# Minibinder design against the Doc toxin

The target is the death on curing protein (Doc toxin) from Cyclobacteriaceae.

Target sequence: MEVRFSEWAKICLKEIYDHYSEEASPEKATEIVNKIIDRAETLDNYPDRGRVEDDLISLGKGHRYLQEYHYKIIYKVDSEIVIVTDIFSNYQKPTKKPKRNK

Starting binder sequence: MSFIEILKIVRRSMSYEEQRLFLNVVLEQAAAAGVSDEAFEELLEELKSKSPEEQEEFLEEKRREAREILAARR

Predicted complex (target, then binder):
């Protein structure tokens, strides 16, 4: 099954990269972003492995998440495609999730 | 070709230094202009035609271009 990142999810990866590049090093930022990407890639064969994302049940699109570090990798399955819709920090307010994951 | 598939090819075929620089470039381009996965595929194809020294120079130029676009939007 194909795994894609939405444009918003790519922007989230950029923000994560910049954060760790500034706070630690470009090498650390690369490590963290690659771990997130590798975690999402496992969904190609295991699209149902993530937990249901309770904060997005109202969207009715079956959003699930995988955890890596303190980030939720939020995704949905649309036909034969897994779409990563957001990479959400556990420190962000849940009320912003529905708009970010449409 | 999807974003993930492009990155997998880079990680299998390039040095760690090149992989890191490529990742940085594509993330900055995505933020700068909402560049499509097709544009990243074209970037990869151009990179494959170059020697290792040319690859590094090319990627640094692309990173600088993306940063200039981001700076202009401030």
């Amino acid at each position: 099954m194909e795994v894609r990142f939405s444009e918003w999810a790519k922007i989230c990866l950029k923000e994560i990269y910049d954060h760790y590049s500034e706070e630690a090093s470009p090498e650390k930022a690369t490590e963290i972003v690659n771990k997130i990407i590798d975690r999402a890639e496992t969904l190609d064969n295991y699209p149902d492995r993530g937990r249901v994302e309770d904060d997005l049940i109202s969207l009715g699109k079956g959003h699930r998440y995988l955890q890596e570090y303190h980030y939720k990798i939020i995704y949905k399955v649309d036909s034969e495609i897994v779409i990563v819709t957001d990479i959400f920090s556990n420190y962000q307010k849940p009320t912003k999730k529905p708009k970010r994951n449409k | 070709m999807s974003f993930i598939e492009i990155l997998k090819i880079v990680r299998r075929s390039m040095s760690y230094e090149e992989q890191r620089l490529f990742l940085n470039v594509v993330l900055e381009q995505a933020a700068a202009a909402g560049v499509s996965d097709e544009a990243f595929e074209e970037l990869l194809e151009e990179l494959k035609s170059k020697s290792p020294e040319e690859q590094e120079e090319f990627l640094e130029e692309k990173r600088r271009e993306a940063r200039e676009i981001l700076a202009a939007r401030r």

All structures and binding effects here are computed predictions, not experimental measurements.

## The Lys10 and Lys14 side of the target

Asp37Leu+Leu70Met ranks worse than its parent, the starting binder. Binder Asp37, on helix 3, forms a salt bridge with target Lys10 that leucine cannot make, while Leu70 only grazes target Lys14. The lost charge is a plausible cause, but the variant has no reliable pose to confirm it.

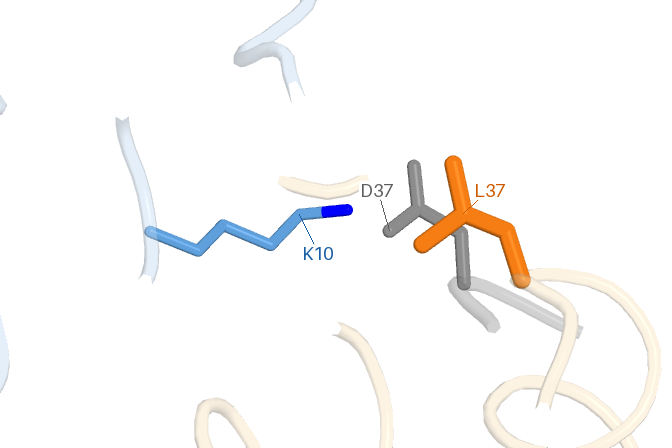
Asp37Leu overlaid on the parent's pose beside target Lys10, with the old side chain gray, the new one orange and target residues blue. Dashes in these pictures mark polar contacts in a single prediction; the text counts only contacts that most of the models share.

Leu7Ala+Phe40Pro is predicted to diminish binding. Binder Leu7 and Phe40 lightly touch target Ile37 and Lys10, respectively, and the new contacts are uncertain. The fold may suffer, since alanine removes hydrophobic bulk from helix 1 and proline interrupts backbone hydrogen bonding in helix 3.

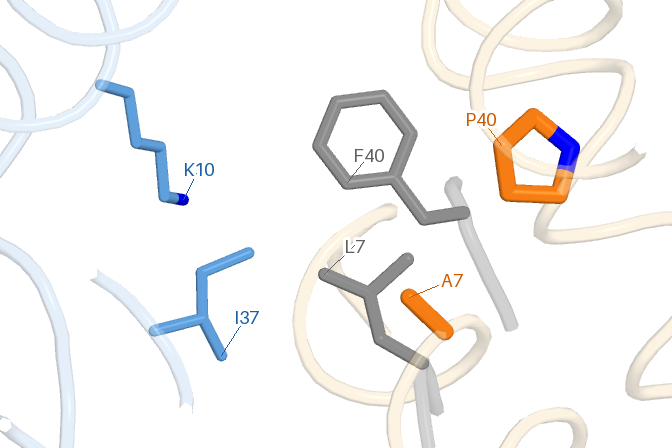
Leu7Ala+Phe40Pro with target Lys10 and Ile37.

Gln19Ala+Glu28Asp is a poorer predicted binder. On binder helix 2, Gln19 has no consistent target contact, whereas Glu28 rests against target Lys14. Aspartate keeps the charge but may be too short to reach, although the variant cannot be placed with confidence.

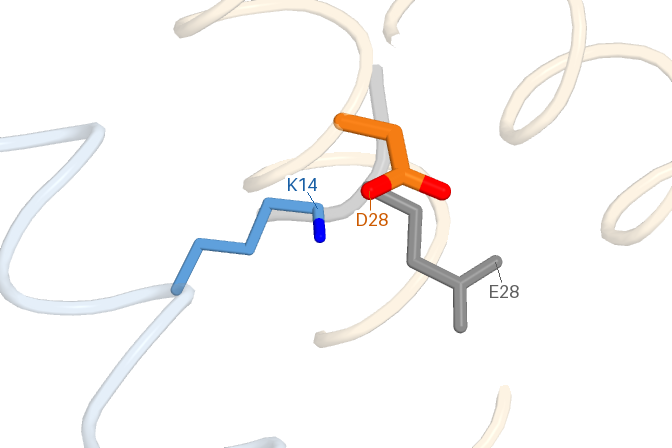
Glu28Asp beside target Lys14.

## The target-facing surfaces of helices 1 and 2

Arg11Gln+Ala31Tyr is predicted to destabilize the complex. Neutral glutamine gives up binder Arg11's salt bridge with target Asp38, and tyrosine puts a large ring where Ala31 fits against target Lys14. Either change could be responsible, and the resulting pose is unresolved.

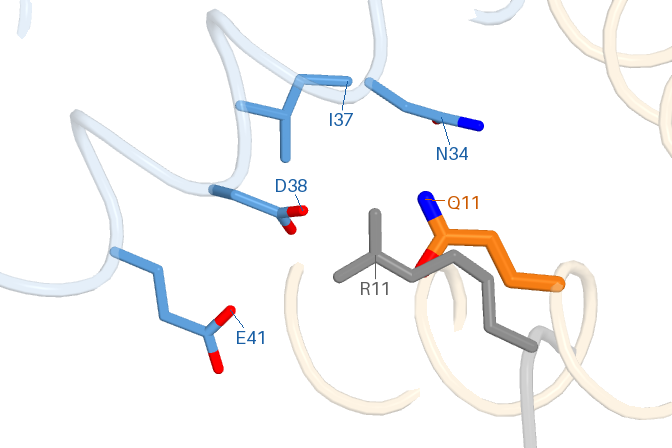
Arg11Gln overlaid on the parent's pose, with target Asn34, Ile37, Asp38 and Glu41.

With Ser2Tyr+Asn24Met, the design ranks worse. In the parent, Ser2 brushes target Glu2 and Val3, and Asn24 lies against target Tyr17. Both replacements are larger and more hydrophobic, but without a dependable pose the contacts do not explain the result.

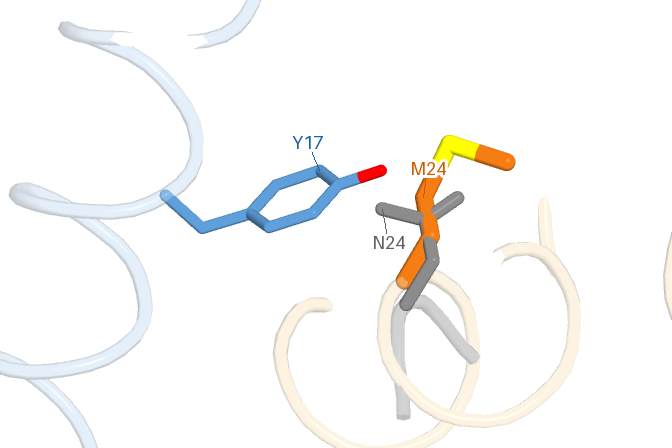
Asn24Met beside target Tyr17.

Leu27Lys+Asp37Gln gives a poorer predicted binder. Binder Leu27 nestles among target Leu13, Lys14 and Tyr17, where lysine would bring a positive charge into hydrophobic packing beside another lysine. Gln37 also forfeits the salt bridge to target Lys10. Both costs are inferred, as the variant's placement is uncertain.

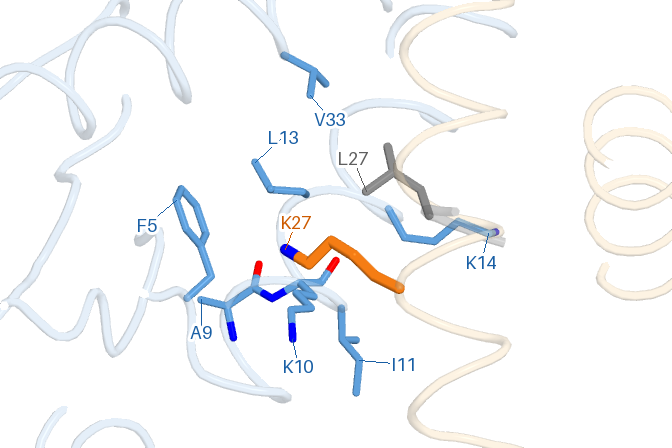
Leu27Lys overlaid on the parent's pose, with target residues including Lys10, Leu13 and Lys14.

Glu5His+Lys8Glu is predicted to diminish binding. Binder Glu5 has no lasting target contact, but Lys8 packs against target Glu41 and forms a salt bridge with it. No reliable pose emerges, possibly because the charge reversal turns that attraction into repulsion.

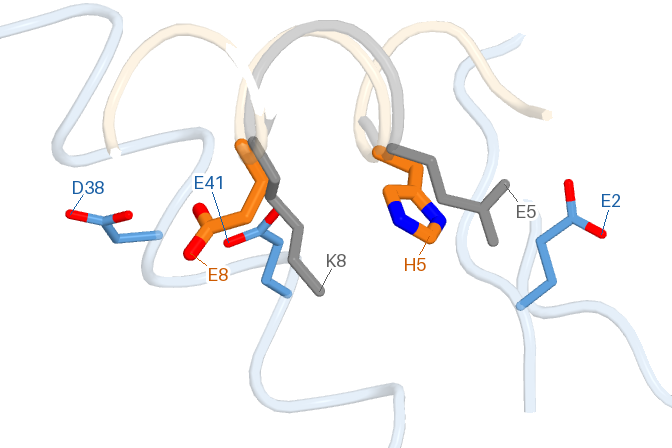
Glu5His+Lys8Glu with target Glu2, Asp38 and Glu41.

The Glu5Tyr+Gly34Arg variant ranks worse. Of the two binder residues, only Gly34, in a loop, even skims the target, at Glu7. Arginine could in principle pair with that glutamate, but the new contacts are undetermined and the cause of the decline is unclear.

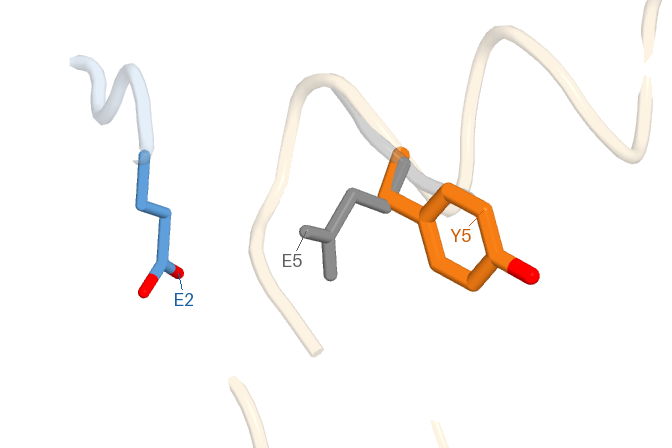
Glu5Tyr near target Glu2.

Lys8Tyr+Leu27Tyr is predicted to destabilize the complex. Binder Tyr8 cannot keep the salt bridge to target Glu41, and Tyr27 must fit a polar-tipped ring where leucine meets target Leu13, Lys14 and Tyr17. With no trustworthy pose, lost charge and crowding both remain possible explanations.

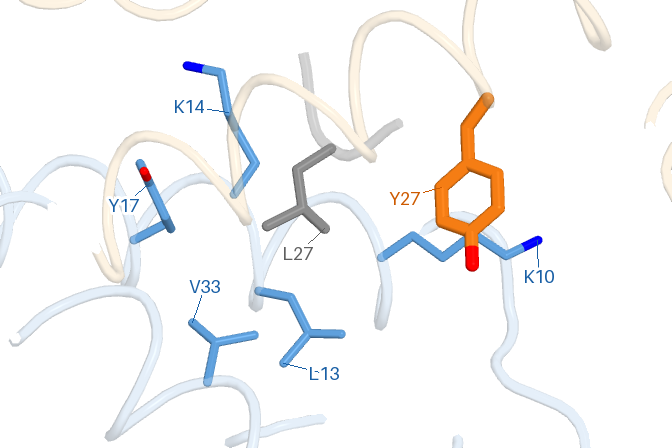
Leu27Tyr overlaid on the parent's pose, with target residues including Leu13, Lys14 and Tyr17.

Phe3Tyr+Phe40Arg makes a poorer predicted binder. Binder Phe3 sits against target Phe5, Lys10 and Leu13, a largely nonpolar patch where a hydroxyl may be costly to bury. Arg40 would add positive charge near target Lys10. Neither new side chain can be located confidently.

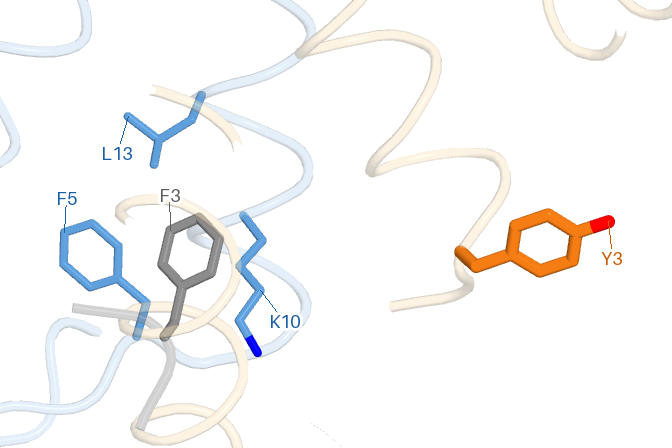
Phe3Tyr overlaid on the parent's pose, with target Phe5, Lys10 and Leu13.

Ile4Tyr+Glu28Asp ranks worse than the parent. Binder Ile4 fits among target Val3, Phe5, Ile37 and Glu41, where tyrosine may be too large, and Asp28 again shortens the side chain facing target Lys14. The pose is uncertain, and neither mutation is tested alone.

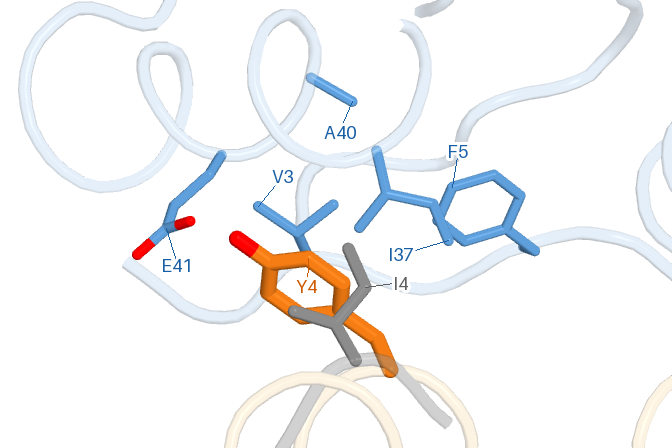
Ile4Tyr among target Val3, Phe5, Ile37, Ala40 and Glu41.

Arg11Lys+Leu27Phe is predicted to diminish binding. Binder Lys11 stays positive but lacks the guanidinium group that pairs with target Asp38, while Phe27 brings a rigid ring toward target Leu13, Lys14 and Tyr17. The variant has no convincing pose, which suggests that shape matters even when charge and hydrophobicity are conserved.

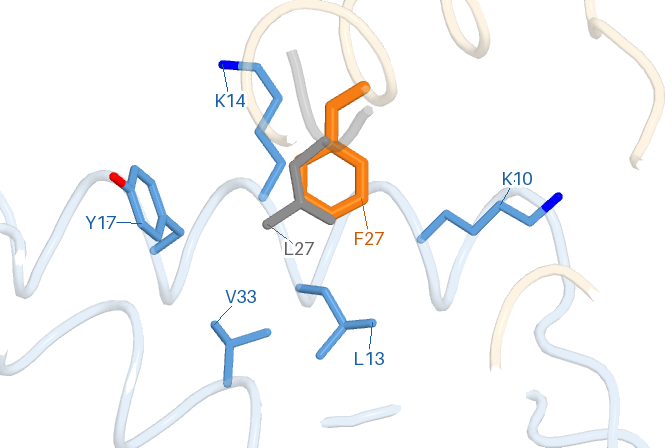
Leu27Phe with target Lys10, Leu13, Lys14, Tyr17 and Val33.

## The interface rim and the supporting helices

Ser2Thr+Arg20Gln ranks far better and becomes the parent. Binder Thr2 packs against target Glu2, which serine only brushes. Binder Arg20 lies across target Pro26, Glu27 and Thr30 without a salt bridge, and Gln20 keeps only the Thr30 contact. A smaller, neutral polar side chain may suit this edge, and threonine's extra methyl may add packing, but the two effects cannot be separated.

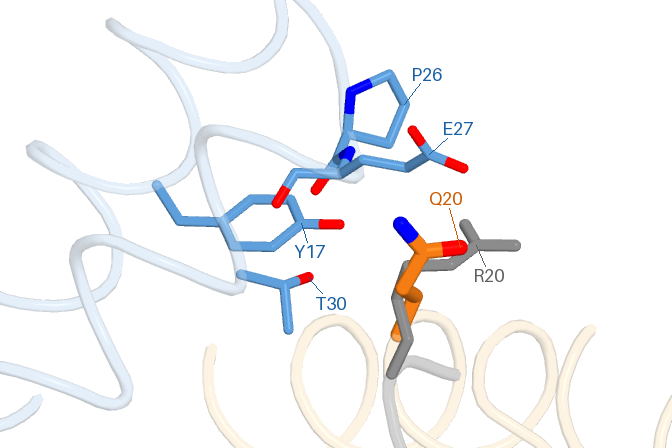
Arg20Gln with target Tyr17, Pro26, Glu27 and Thr30.

Against this new parent, Ser13Thr+Glu45Arg is a far poorer predicted binder. Neither original binder residue consistently touches the target, yet the variant has no reliable pose. The contacts do not account for the loss.

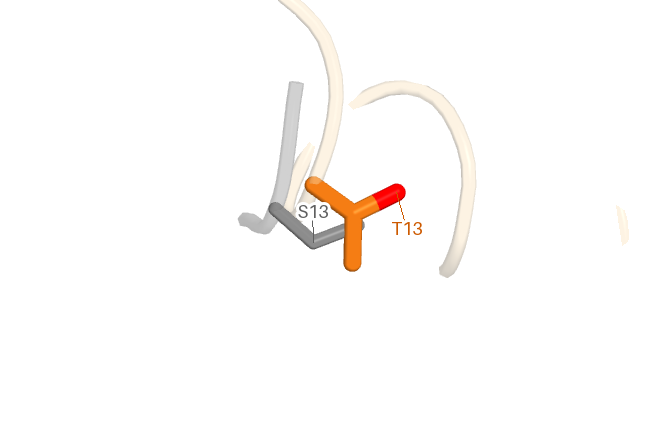
Ser13Thr, with no target residue close enough to draw.

Leu7Ile+Gln20Phe is predicted to destabilize the complex greatly. Binder Leu7 grazes target Ile37, and Gln20 rests on target Thr30. Isoleucine is less favorable in helices than leucine, and phenylalanine puts a bulky nonpolar ring at a fairly polar edge. Either might contribute, though the new arrangement is unresolved.

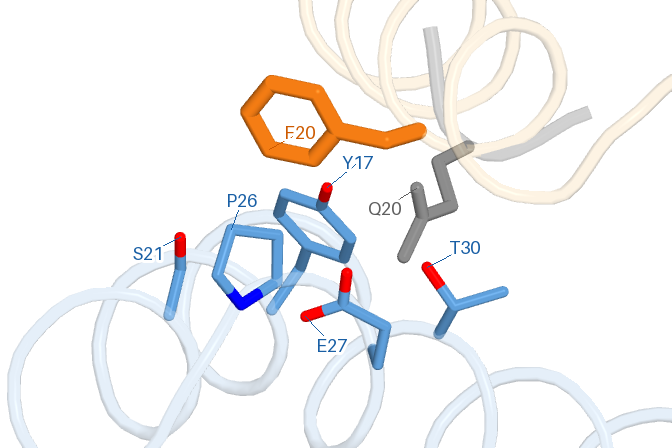
Gln20Phe with target Tyr17, Ser21, Pro26, Glu27 and Thr30.

Ala39Asp+Arg73Gln is predicted to boost binding, and both mutations carry forward. These positions, on binder helices 3 and 4, lack steady target contacts before and after, so direct packing does not explain the gain. Both changes make the binder more negative, which might suit target Lys10 and Lys14 from a distance.

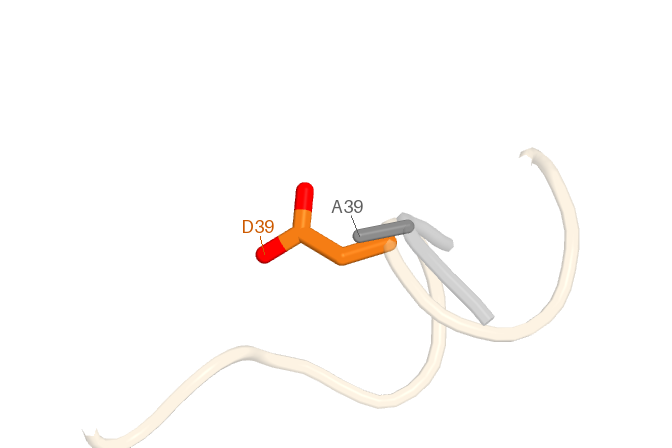
Ala39Asp, with no target residue near enough to show.

Asn24Glu+Gly34Pro is a better predicted binder and takes over as parent. Binder Glu24 keeps asparagine's packing against target Tyr17 and adds a hydrogen bond to it, plausibly through its longer reach. Binder Pro34, like glycine, only skims target Glu7 but may stiffen the loop.

Nearby, binder Gln20 moves from target Thr30 to Pro26, and both it and binder Tyr16 gain hydrogen bonds to the backbone of target Glu27. Binder Glu28 also no longer sits close to the like-charged target Asp18. Neither mutation can be credited alone.

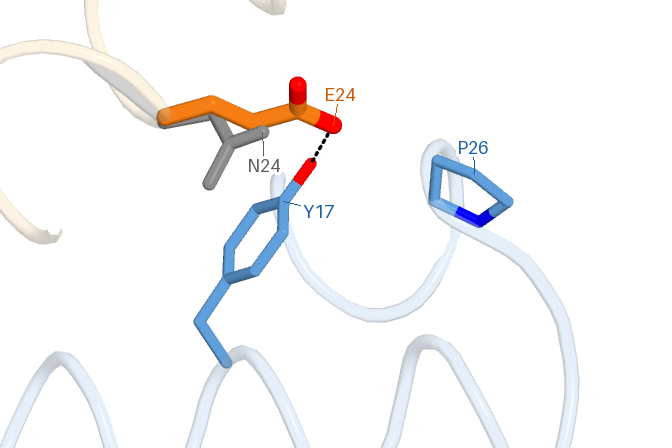
Asn24Glu with target Tyr17 and Pro26.

With Leu44Val+Glu57Arg, the design ranks far worse. Binder Leu44 and Glu57 make no regular contact with the target, and the variant's pose is uncertain. The interface offers no explanation, although a disturbance of binder helices 3 and 4 is possible.

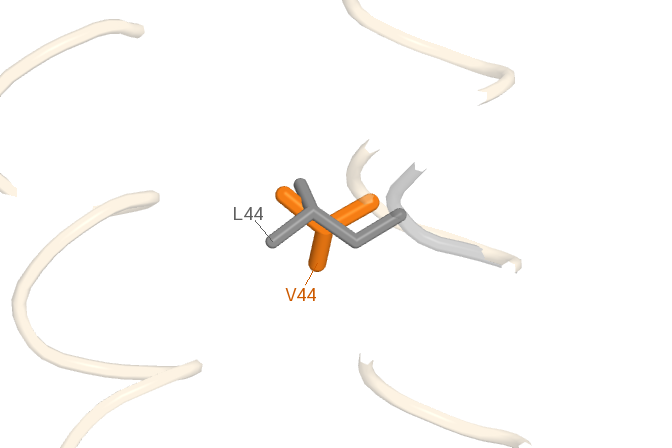
Leu44Val, with no target residue within drawing range.

Lys8His+Asp37Gln is predicted to diminish binding sharply. In the parent, Lys8 forms a salt bridge with target Glu41, as Asp37 does with target Lys10. Histidine is shorter than lysine and mostly uncharged, and glutamine is neutral, so the loss of these pairings may be why no dependable pose is found.

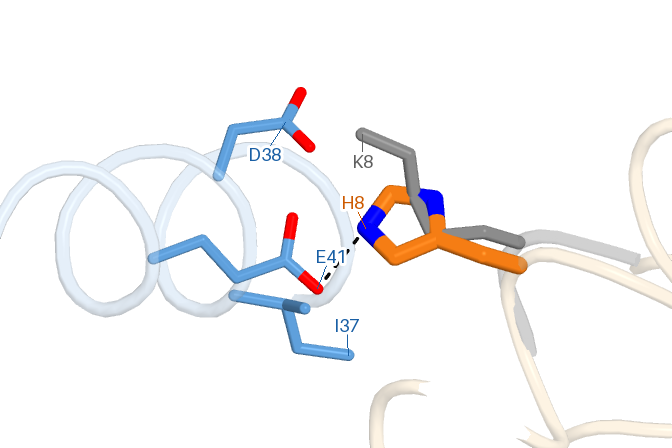
Lys8His with target Ile37, Asp38 and Glu41.

## The whole interface

The best design carries Ser2Thr+Arg20Gln+Asn24Glu+Gly34Pro+Ala39Asp+Arg73Gln. It ranks far better than the starting binder, and its interface is predicted with confidence.

Final binder sequence: MTFIEILKIVRRSMSYEEQQLFLEVVLEQAAAAPVSDEDFEELLEELKSKSPEEQEEFLEEKRREAREILAAQR

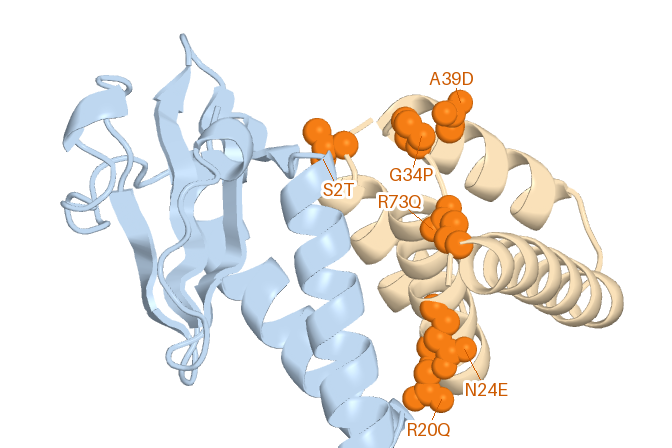
The final complex, with the target pale blue, the binder pale orange and side chains that differ from the start as orange spheres.

The predictions favor a closely fitted hydrophobic center on binder helices 1 and 2. Phe3 meets target Phe5 and Lys10, while Ile4 meets target Val3, Phe5, Ile37 and Glu41. Leu23 covers target Tyr17, Thr30 and Val33, and Leu27 covers target Leu13, Lys14 and Tyr17. The binder's small Ala30 and Ala31 fit against target Lys10 and Lys14, which also receive packing from binder Phe40 and Glu28, respectively.

Around this center, the models favor complementary charges: binder Lys8 for target Glu41, Arg11 for target Asp38 and Asp37 for target Lys10. At the rim they favor polar side chains, with binder Glu24 hydrogen bonding to target Tyr17, binder Tyr16 and Gln20 reaching the backbone of target Glu27, and binder Thr2 resting on target Glu2.

The predictions argue against removing or reversing the salt-bridging charges, placing tyrosine at binder positions 3, 4 or 31, putting a ring or a positive charge at 27, shortening Glu28, introducing hydrophobic residues at 20 or 24, or putting proline within helix 3. Positions away from the target are not automatically safe to change either. Because every variant pairs two mutations, these preferences for individual positions remain inferences.